The target is a histidine kinase-like ATPase domain-containing protein from Streptosporangiales, and the binder is a minibinder of 81 residues.

Target sequence: MYRQSLPPIPDSIESVAVWARGIAQAERPNLAGDAERVARALMSAALRRAKRGELIYTRIDVTHDSLRIEVHDPGGCDHAGGFETAELSSVTTSFGASGDHSGHRTWVILREHWEARHDLQK

Starting binder, the first incumbent: MSEDDYDLKGGEKNAQVFLKLFKVLEEIPGVDREKYRKIFRSIMKALQELEESGSVEDYKEAIKKVLRENGVDVEKIKALN

The predicted pose of the binder on its target:
Amino acid sequence: MYRQSLPPIPDSIESVAVWARGIAQAERPNLAGDAERVARALMSAALRRAKRGELIYTRIDVTHDSLRIEVHDPGGCDHAGGFETAELSSVTTSFGASGDHSGHRTWVILREHWEARHDLQK
Amino acid sequence: MSEDDYDLKGGEKNAQVFLKLFKVLEEIPGVDREKYRKIFRSIMKALQELEESGSVEDYKEAIKKVLRENGVDVEKIKALN
């Protein structure tokens, strides 16, 4: 399991993206590109909610055939769990969001598949 | 010691370090997947040990140390110099 916290600044978007890519490259290399895109999207959404002086908490869990990428921001009262999922259609994904007045958690689960030929529909 | 748990508390230092680090790792010739995994995990562990007390330069030095221990010629890596 990998964790880090990042300030709500623009550089954190690319920083979390390359961190997620690096983890995926080490643990689940077929997911590296999607991990980068997902982490960027989740952090971008979190920055829209987060306020100055807060930290955004990120976590990547590695399972037997998947990565779970989660971003938790303690701020922001106006959200929709809005991140782009269209670019993730090339891999099997699951995602969710939960939130209240104390914070928001958004997660995506990226699963490896044995052959992209089974995913003819995108 | 604790396997599979890496918690980085560097905050803004992490943002500065990781943008450069992955360019570095991609430029290392002759590193296969298993070597990459070992180096990456060792770097994460070293940065975790520096946590809140290290400067950006301390983070760079820790990365250099891990790379040297794994036979990487750090002098050829511009992002760290």

Both the structures and the binding outcomes described here were computed from modeled complexes of target and binder; nothing was measured.

Round 1 combined Y6W, L19Q and Y36R. As a result of these three mutations, predicted affinity toward the target was lost by a wide margin, and the incumbent stayed. In the binder's first strand, Y6 had paired its backbone with the target's M1 and R3 and rested on Y2; W6 kept none of this. In helix 2, Y36 had covered the target's Q25 and A26, and R36 did not. Q19, in helix 1, moved from E14 to V18. A likely factor is that arginine lacks the flat aromatic face Y36 had offered, but the three changes can't be separated.

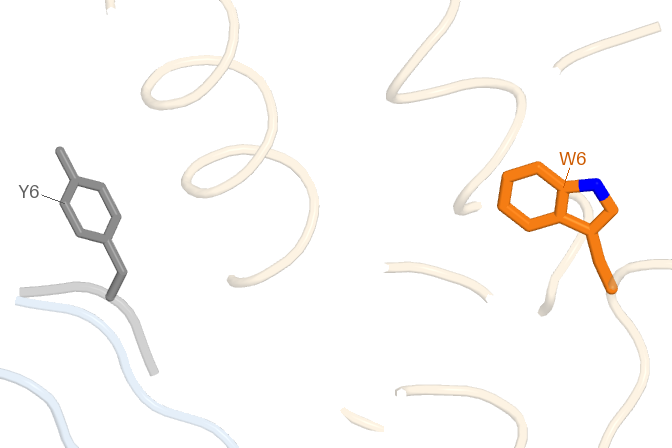
Y6W with the old side chain in gray and the new one in orange, the old binder laid onto the new pose; target residues would be blue, but none is close enough to be drawn. Each close-up shows one of several predicted models, with close polar atoms joined by dashes; the description keeps to bonds found in a majority of the models.

Round 2 tried D5K, F18M and F40K. When you put this trio into the incumbent, predicted affinity for the target fell sharply, so it was dropped. D5 had sat at the edge of the target's M1, F18 against W19, and F40, in helix 2, among G22, I23 and A26. The model did not settle on a reliable pose for the variant, so no new contacts can be read. One plausible reason is that K40 would put a charge where an aromatic ring had met mostly nonpolar neighbors.

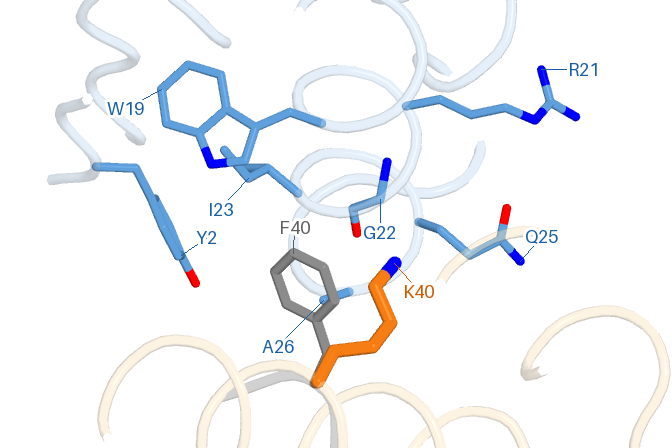
F40K, with the variant laid onto the earlier design's pose, near the target's Y2, W19, R21, G22, I23, Q25 and A26.

Round 3 brought D4S, F18P and R41A. The outcome of the set was a large predicted loss of binding to the target, and the incumbent was kept. D4 had paired backbone to backbone with the target's M1, F18 had leaned on W19, and R41, in helix 2, had formed a salt bridge with E27. Again the modeled pose was too uncertain to interpret. Proline tends to break helices, and alanine cannot replace arginine's charge, so either change could have hurt; the round does not say which did.

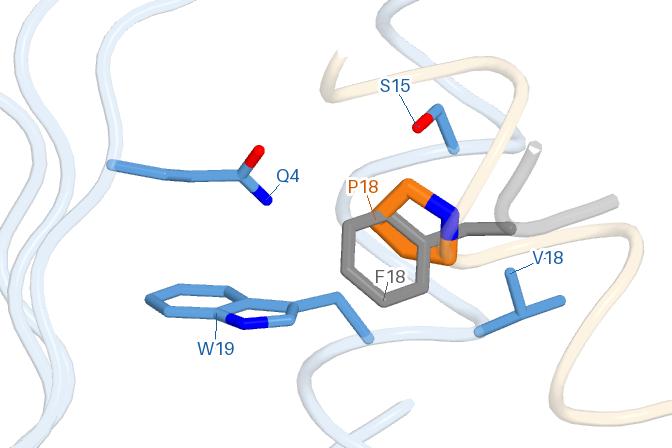
F18P, with the variant laid onto the earlier design's pose, near the target's Q4, S15, V18 and W19.

Round 4 paired K9L and E12F with F18I. Grafting them onto the incumbent loosened its predicted grip on the target, plainly though not drastically, and they were not carried forward. I18 still touched the target's W19, but the whole pose shifted. D4 and Y6 lost their backbone pairing with M1, and F12 lost the contact E12 had made with P7 from the loop before helix 1. New contacts from A15 and L19 to V18 did not compensate. The strand's lost pairing probably mattered, whichever mutation caused the shift.

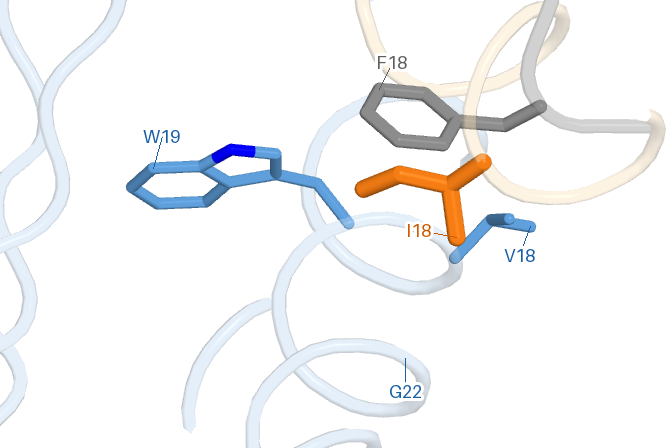
F18I, with the old binder laid onto the new pose, near the target's V18, W19 and G22.

Round 5 introduced D4M, D5V and F40H. If these were made, binding of this binder to the target would probably be untouched, according to the prediction, and the incumbent stayed. M4 kept the backbone pairing with the target's M1, which does not depend on the side chain. V5 gained a contact with M1. H40 held on to G22, I23 and A26 and added Y2, perhaps because histidine is also a flat aromatic ring. R37, in helix 2, lost its salt bridge with E27, so gains and losses may have balanced.

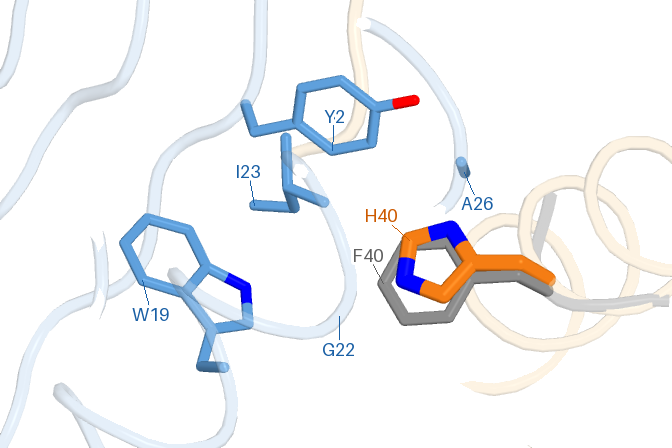
F40H near the target's Y2, W19, G22, I23 and A26.

Round 6 tested K9R, N14D and A15I. Predicted binding to the target after these mutations: unchanged, tentatively, so the incumbent remained. At the start of helix 1, N14 had used its backbone to hydrogen-bond the target's S15, and D14 lost that. Next to it, the larger I15 reached P7, I9, D11, S12 and S15, where A15 had made only slight contact. R9 stayed at the margin near S5, as K9 had. F18 lost its contact with W19, which may have offset what the bulkier isoleucine added.

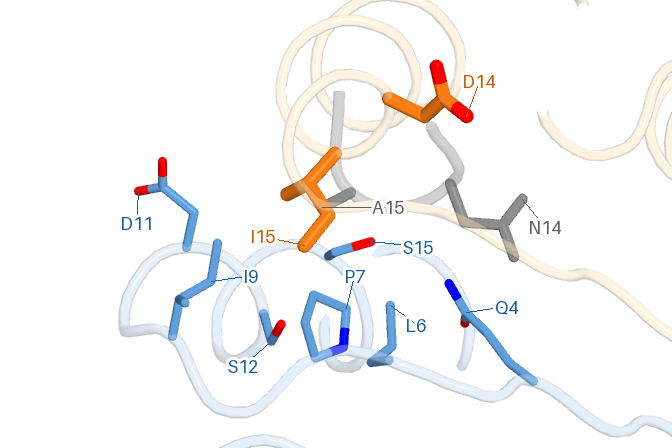
A15I and N14D near the target's Q4, L6, P7, I9, D11, S12 and S15.

Round 7 joined E12V to R41T. As a result of the pair, predicted affinity toward the target was lost, and heavily; the incumbent stood. R41 had been bound to the target's E27 by a salt bridge, whereas T41 only grazed E27 and Y2. V12 kept little of E12's contact with P7. The first strand suffered too: D4 and Y6 lost their backbone pairing with M1, and Y6 came off Y2. Threonine has no charge to offer E27, a probable part of the loss.

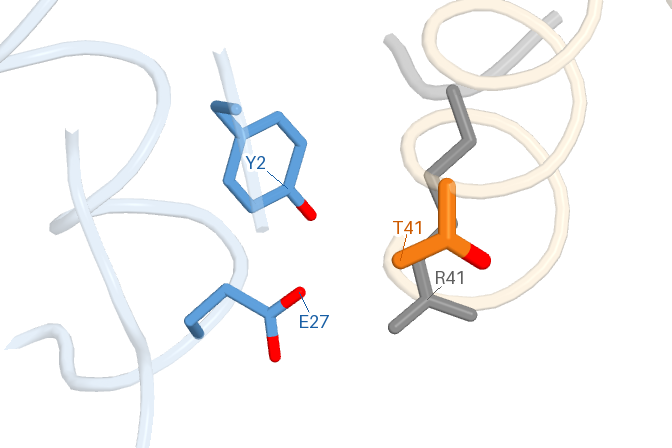
R41T near the target's Y2 and E27.

Round 8 put D5E together with K9A. When you put both into the incumbent, predicted affinity for the target held, and the incumbent was retained. E5, one carbon longer than aspartate, touched the target's M1 and formed a salt bridge with R3. A9 gave up the faint contact K9 had made with S5. The contacts do not explain why a new salt bridge brought no gain; it may simply have been worth little at this edge of the interface.

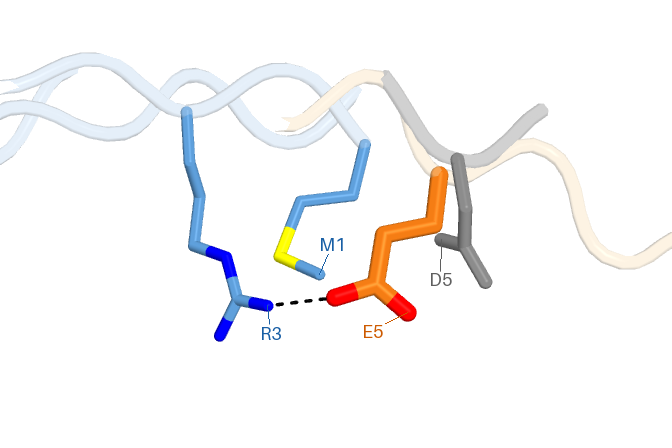
D5E near the target's M1 and R3.

Round 9 combined Y6E with R37N. The outcome was a large predicted loss of binding to the target, and the incumbent was unchanged. Y6 had paired with M1 and R3 and covered Y2; R37 had rested on A26 and formed a salt bridge with the target's E27. No trustworthy pose emerged, so the new contacts are unknown. Glutamate lacks tyrosine's ring and asparagine lacks arginine's charge, so each mutation plausibly removed something useful.

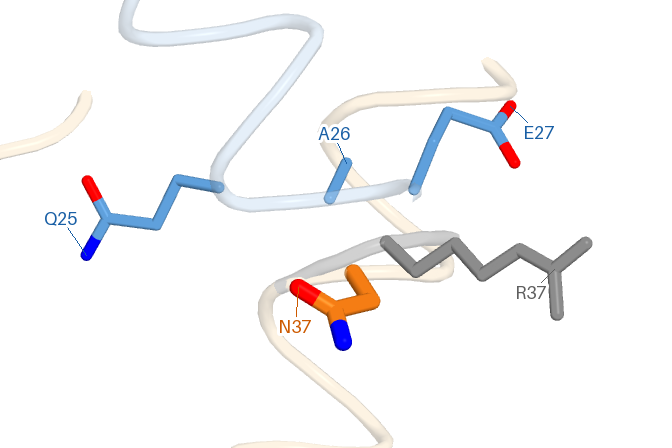
R37N near the target's Q25, A26 and E27.

Round 10 made D7R, K23R and Y36F. Grafting the three onto the incumbent improved its predicted grip on the target, a plain gain, and the result became the new incumbent. F36 kept Y36's place against the target's Q25 and A26, without the hydroxyl. R7 still lay along R3 but swapped a salt bridge for two like charges close together, which would not be expected to help. R23, in helix 1, had no steady contact, and neither had K23. The more nonpolar F36 may have suited its spot, but the round does not isolate it.

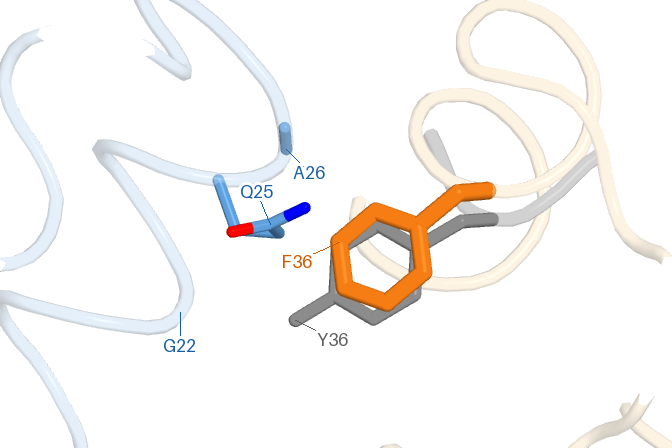
Y36F near the target's G22, Q25 and A26.

Round 11 started from that new incumbent, in which R37 touched A26 but no longer paired with E27, and tried Y6F with R37K. If these were made, binding of this binder to the target would probably be compromised, by a plain margin in the prediction; they were set aside. Yet F6 kept the pairing with M1 and R3 and the contact with Y2, and K37 even gained a salt bridge with E27. The contacts do not explain the drop. The missing tyrosine hydroxyl is one possible cause.

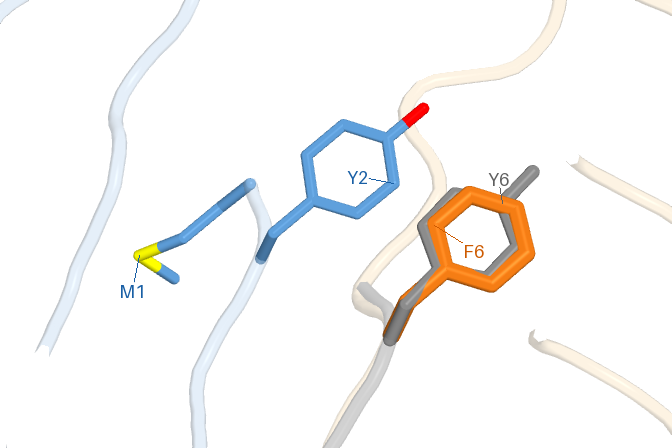
Y6F near the target's M1 and Y2.

Round 12 tried G10V, R37K and E49D. Predicted binding to the target after these mutations: much reduced, tentatively, and the incumbent stayed. K37 kept the contact with the target's A26. Neither residue 10, in the loop after the first strand, nor residue 49, in helix 2, had a steady contact before or after. What went missing was in the strand: D4 and Y6 no longer paired with M1, and D5 lost its salt bridge with R3. Valine is bulkier and less flexible than glycine, and may have disturbed the strand beside it.

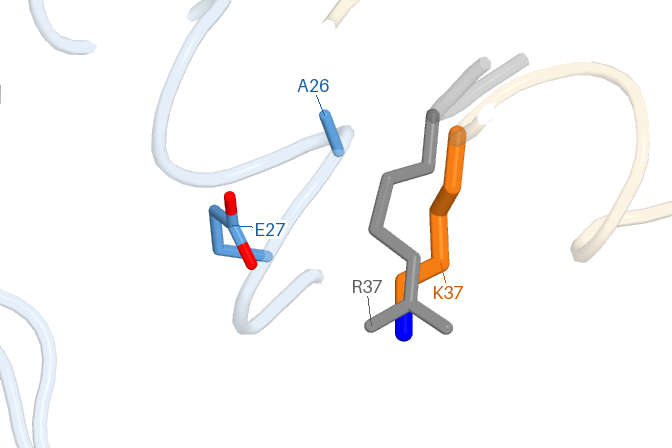
R37K near the target's A26 and E27.

Round 13 made R7D and L8V. As a result of the two, predicted affinity toward the target was neither gained nor lost, and the incumbent was kept. D7, the starting residue, returned beside the target's R3 without re-forming its salt bridge. V8 kept the backbone pairing with R3 but not with S5, and the shorter side chain no longer reached Q4. F18 also lost S15. Removing the clash of like charges may have paid for these small losses.

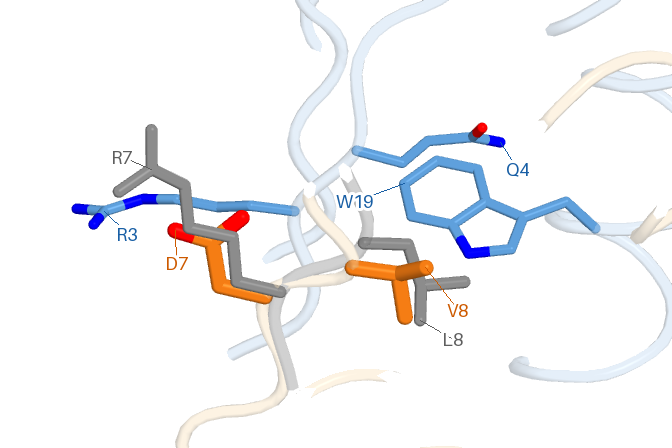
L8V and R7D near the target's R3, Q4 and W19.

Round 14 joined F18T to R37F. When you put the pair into the incumbent, predicted affinity for the target fell steeply, and the incumbent held its place. F18 had been in contact with the target's Q4, S15 and W19, and R37 with A26. The variant's pose could not be modeled with confidence. Threonine is much smaller than phenylalanine and has no ring to set against W19, a likely weakness, though R37F may have contributed.

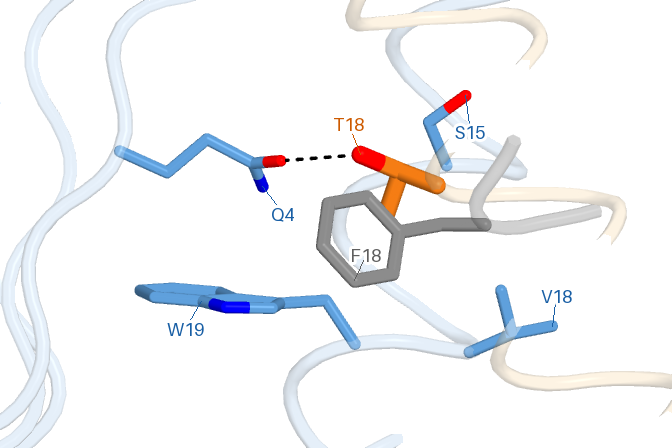
F18T near the target's Q4, S15, V18 and W19.

Round 15 paired D5L with F18S. The outcome was a large predicted loss of binding to the target, so neither mutation was kept. L5 could not form the salt bridge D5 had made with the target's R3. S18 gave up Q4, S15 and W19 for a slight brush with V18. The strand's backbone pairing, from D4 and Y6 to M1 and from L8 to R3, went as well. Serine is probably too small and polar to fill phenylalanine's place, but D5L was changed alongside it.

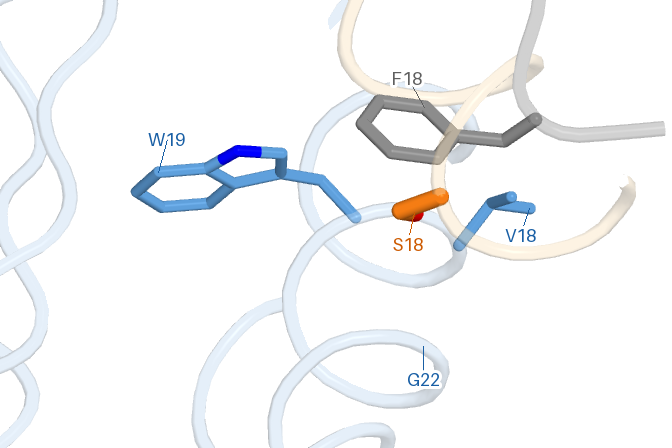
F18S, with the old binder laid onto the new pose, near the target's V18, W19 and G22.

Round 16 brought D5A and F40Y. Grafting them onto the incumbent loosened its predicted grip on the target by a large margin, and it was left as it was. D5 had formed a salt bridge with the target's R3, and F40 had nestled among Y2, G22, I23 and A26. No dependable pose came out of the model. Alanine cannot pair with R3, which may be part of the answer. Whether tyrosine's added hydroxyl also did harm remains open.

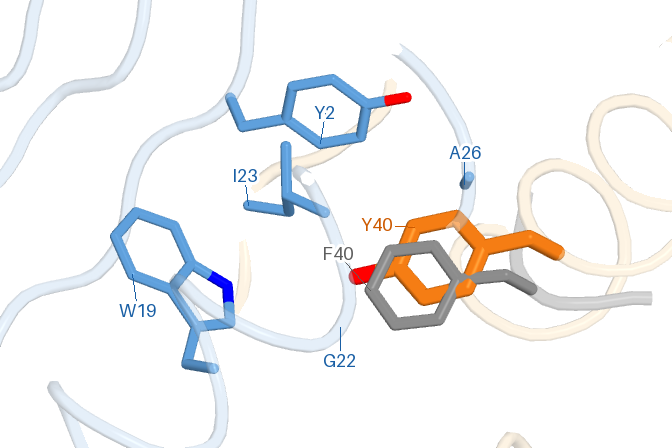
F40Y near the target's Y2, W19, G22, I23 and A26.

Round 17 tried Y6H with E61A. If both were made, binding of this binder to the target would probably be badly compromised, the prediction said, and the incumbent stayed. E61, in helix 3, had no steady contact before or after the change, so Y6H is the likelier cause. H6 lost everything Y6 had held: the pairing with the target's M1 and R3, and the contact with Y2. D4's pairing with M1 and D5's salt bridge with R3 disappeared too. Histidine's smaller, more polar ring may be a poor stand-in for tyrosine against Y2.

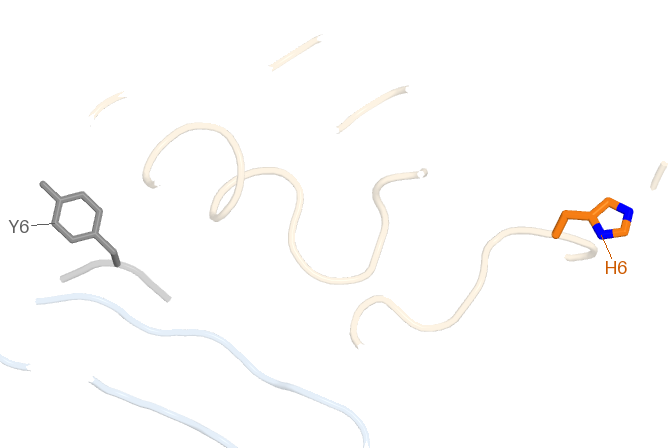
Y6H, with the old binder laid onto the new pose; no target residue is close enough to be drawn.

Round 18 combined G11T and E26V. Predicted binding to the target after the two mutations: improved, tentatively, by a plain margin, and the variant became the incumbent. In helix 1, E26 had no steady contact, while V26 met the target's V18 and R21, and its backbone hydrogen-bonded Q25. In the loop, T11 stayed only lightly against P7, but its neighbor G10 gained backbone pairing with S5. N14 lost a hydrogen bond to S5, and F18 lost Q4 and S15. Valine's nonpolar side chain probably suits V18 better than a charged glutamate, though G11T may share the credit.

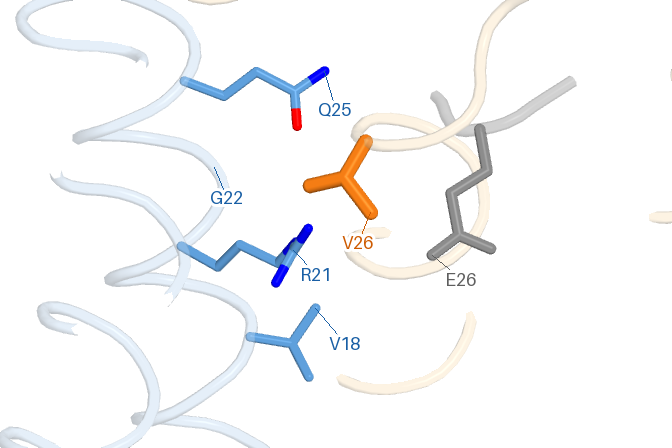
E26V, with the old binder laid onto the new pose, near the target's V18, R21, G22 and Q25.

The overall best was therefore the round 18 design, which carries D7R, G11T, K23R, E26V and Y36F and was predicted to bind far better than the starting binder.

Final binder: MSEDDYRLKGTEKNAQVFLKLFRVLVEIPGVDREKFRKIFRSIMKALQELEESGSVEDYKEAIKKVLRENGVDVEKIKALN

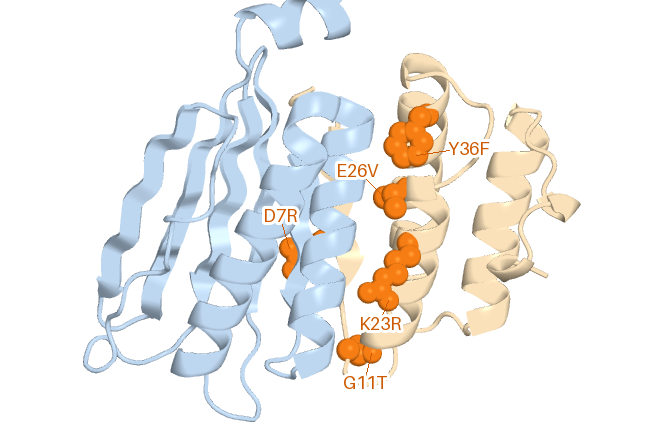
The whole final complex, with the target in pale blue, the binder in pale orange, and the side chains that differ from the start as orange spheres.

What this target wants from a binder, as far as the predictions go, is first a strand that pairs with its own. Residues 4 to 8 lie along M1, R3 and S5, and losing that pairing accompanied a loss each time. Position 6 favors tyrosine: tryptophan, glutamate, phenylalanine and histidine all came in losing rounds, always with company. An acid at 5 can pair with R3, though valine was tolerated early on. Position 7 seems forgiving, since arginine and aspartate both served.

On helix 1, the predictions favor phenylalanine at 18; methionine, proline, isoleucine, threonine and serine all appeared in losing sets, although F18's own contacts thinned in the final design. A nonpolar residue at 26 looks useful beside V18. On helix 2, position 36 wants a flat aromatic ring over Q25 and A26, and position 40 a ring among G22, I23 and A26; phenylalanine is the safest choice there, histidine was tolerated, and lysine and tyrosine fell in losing rounds. Arginine at 41 answers E27, and both uncharged replacements accompanied large losses. Arginine is also the cautious choice at 37.

The predictions advise against a charge in place of the ring at 36 or 40, small or helix-breaking residues at 18, and, more tentatively, bulk at G10. Because mutations nearly always came in groups, these are leanings to be tested one change at a time.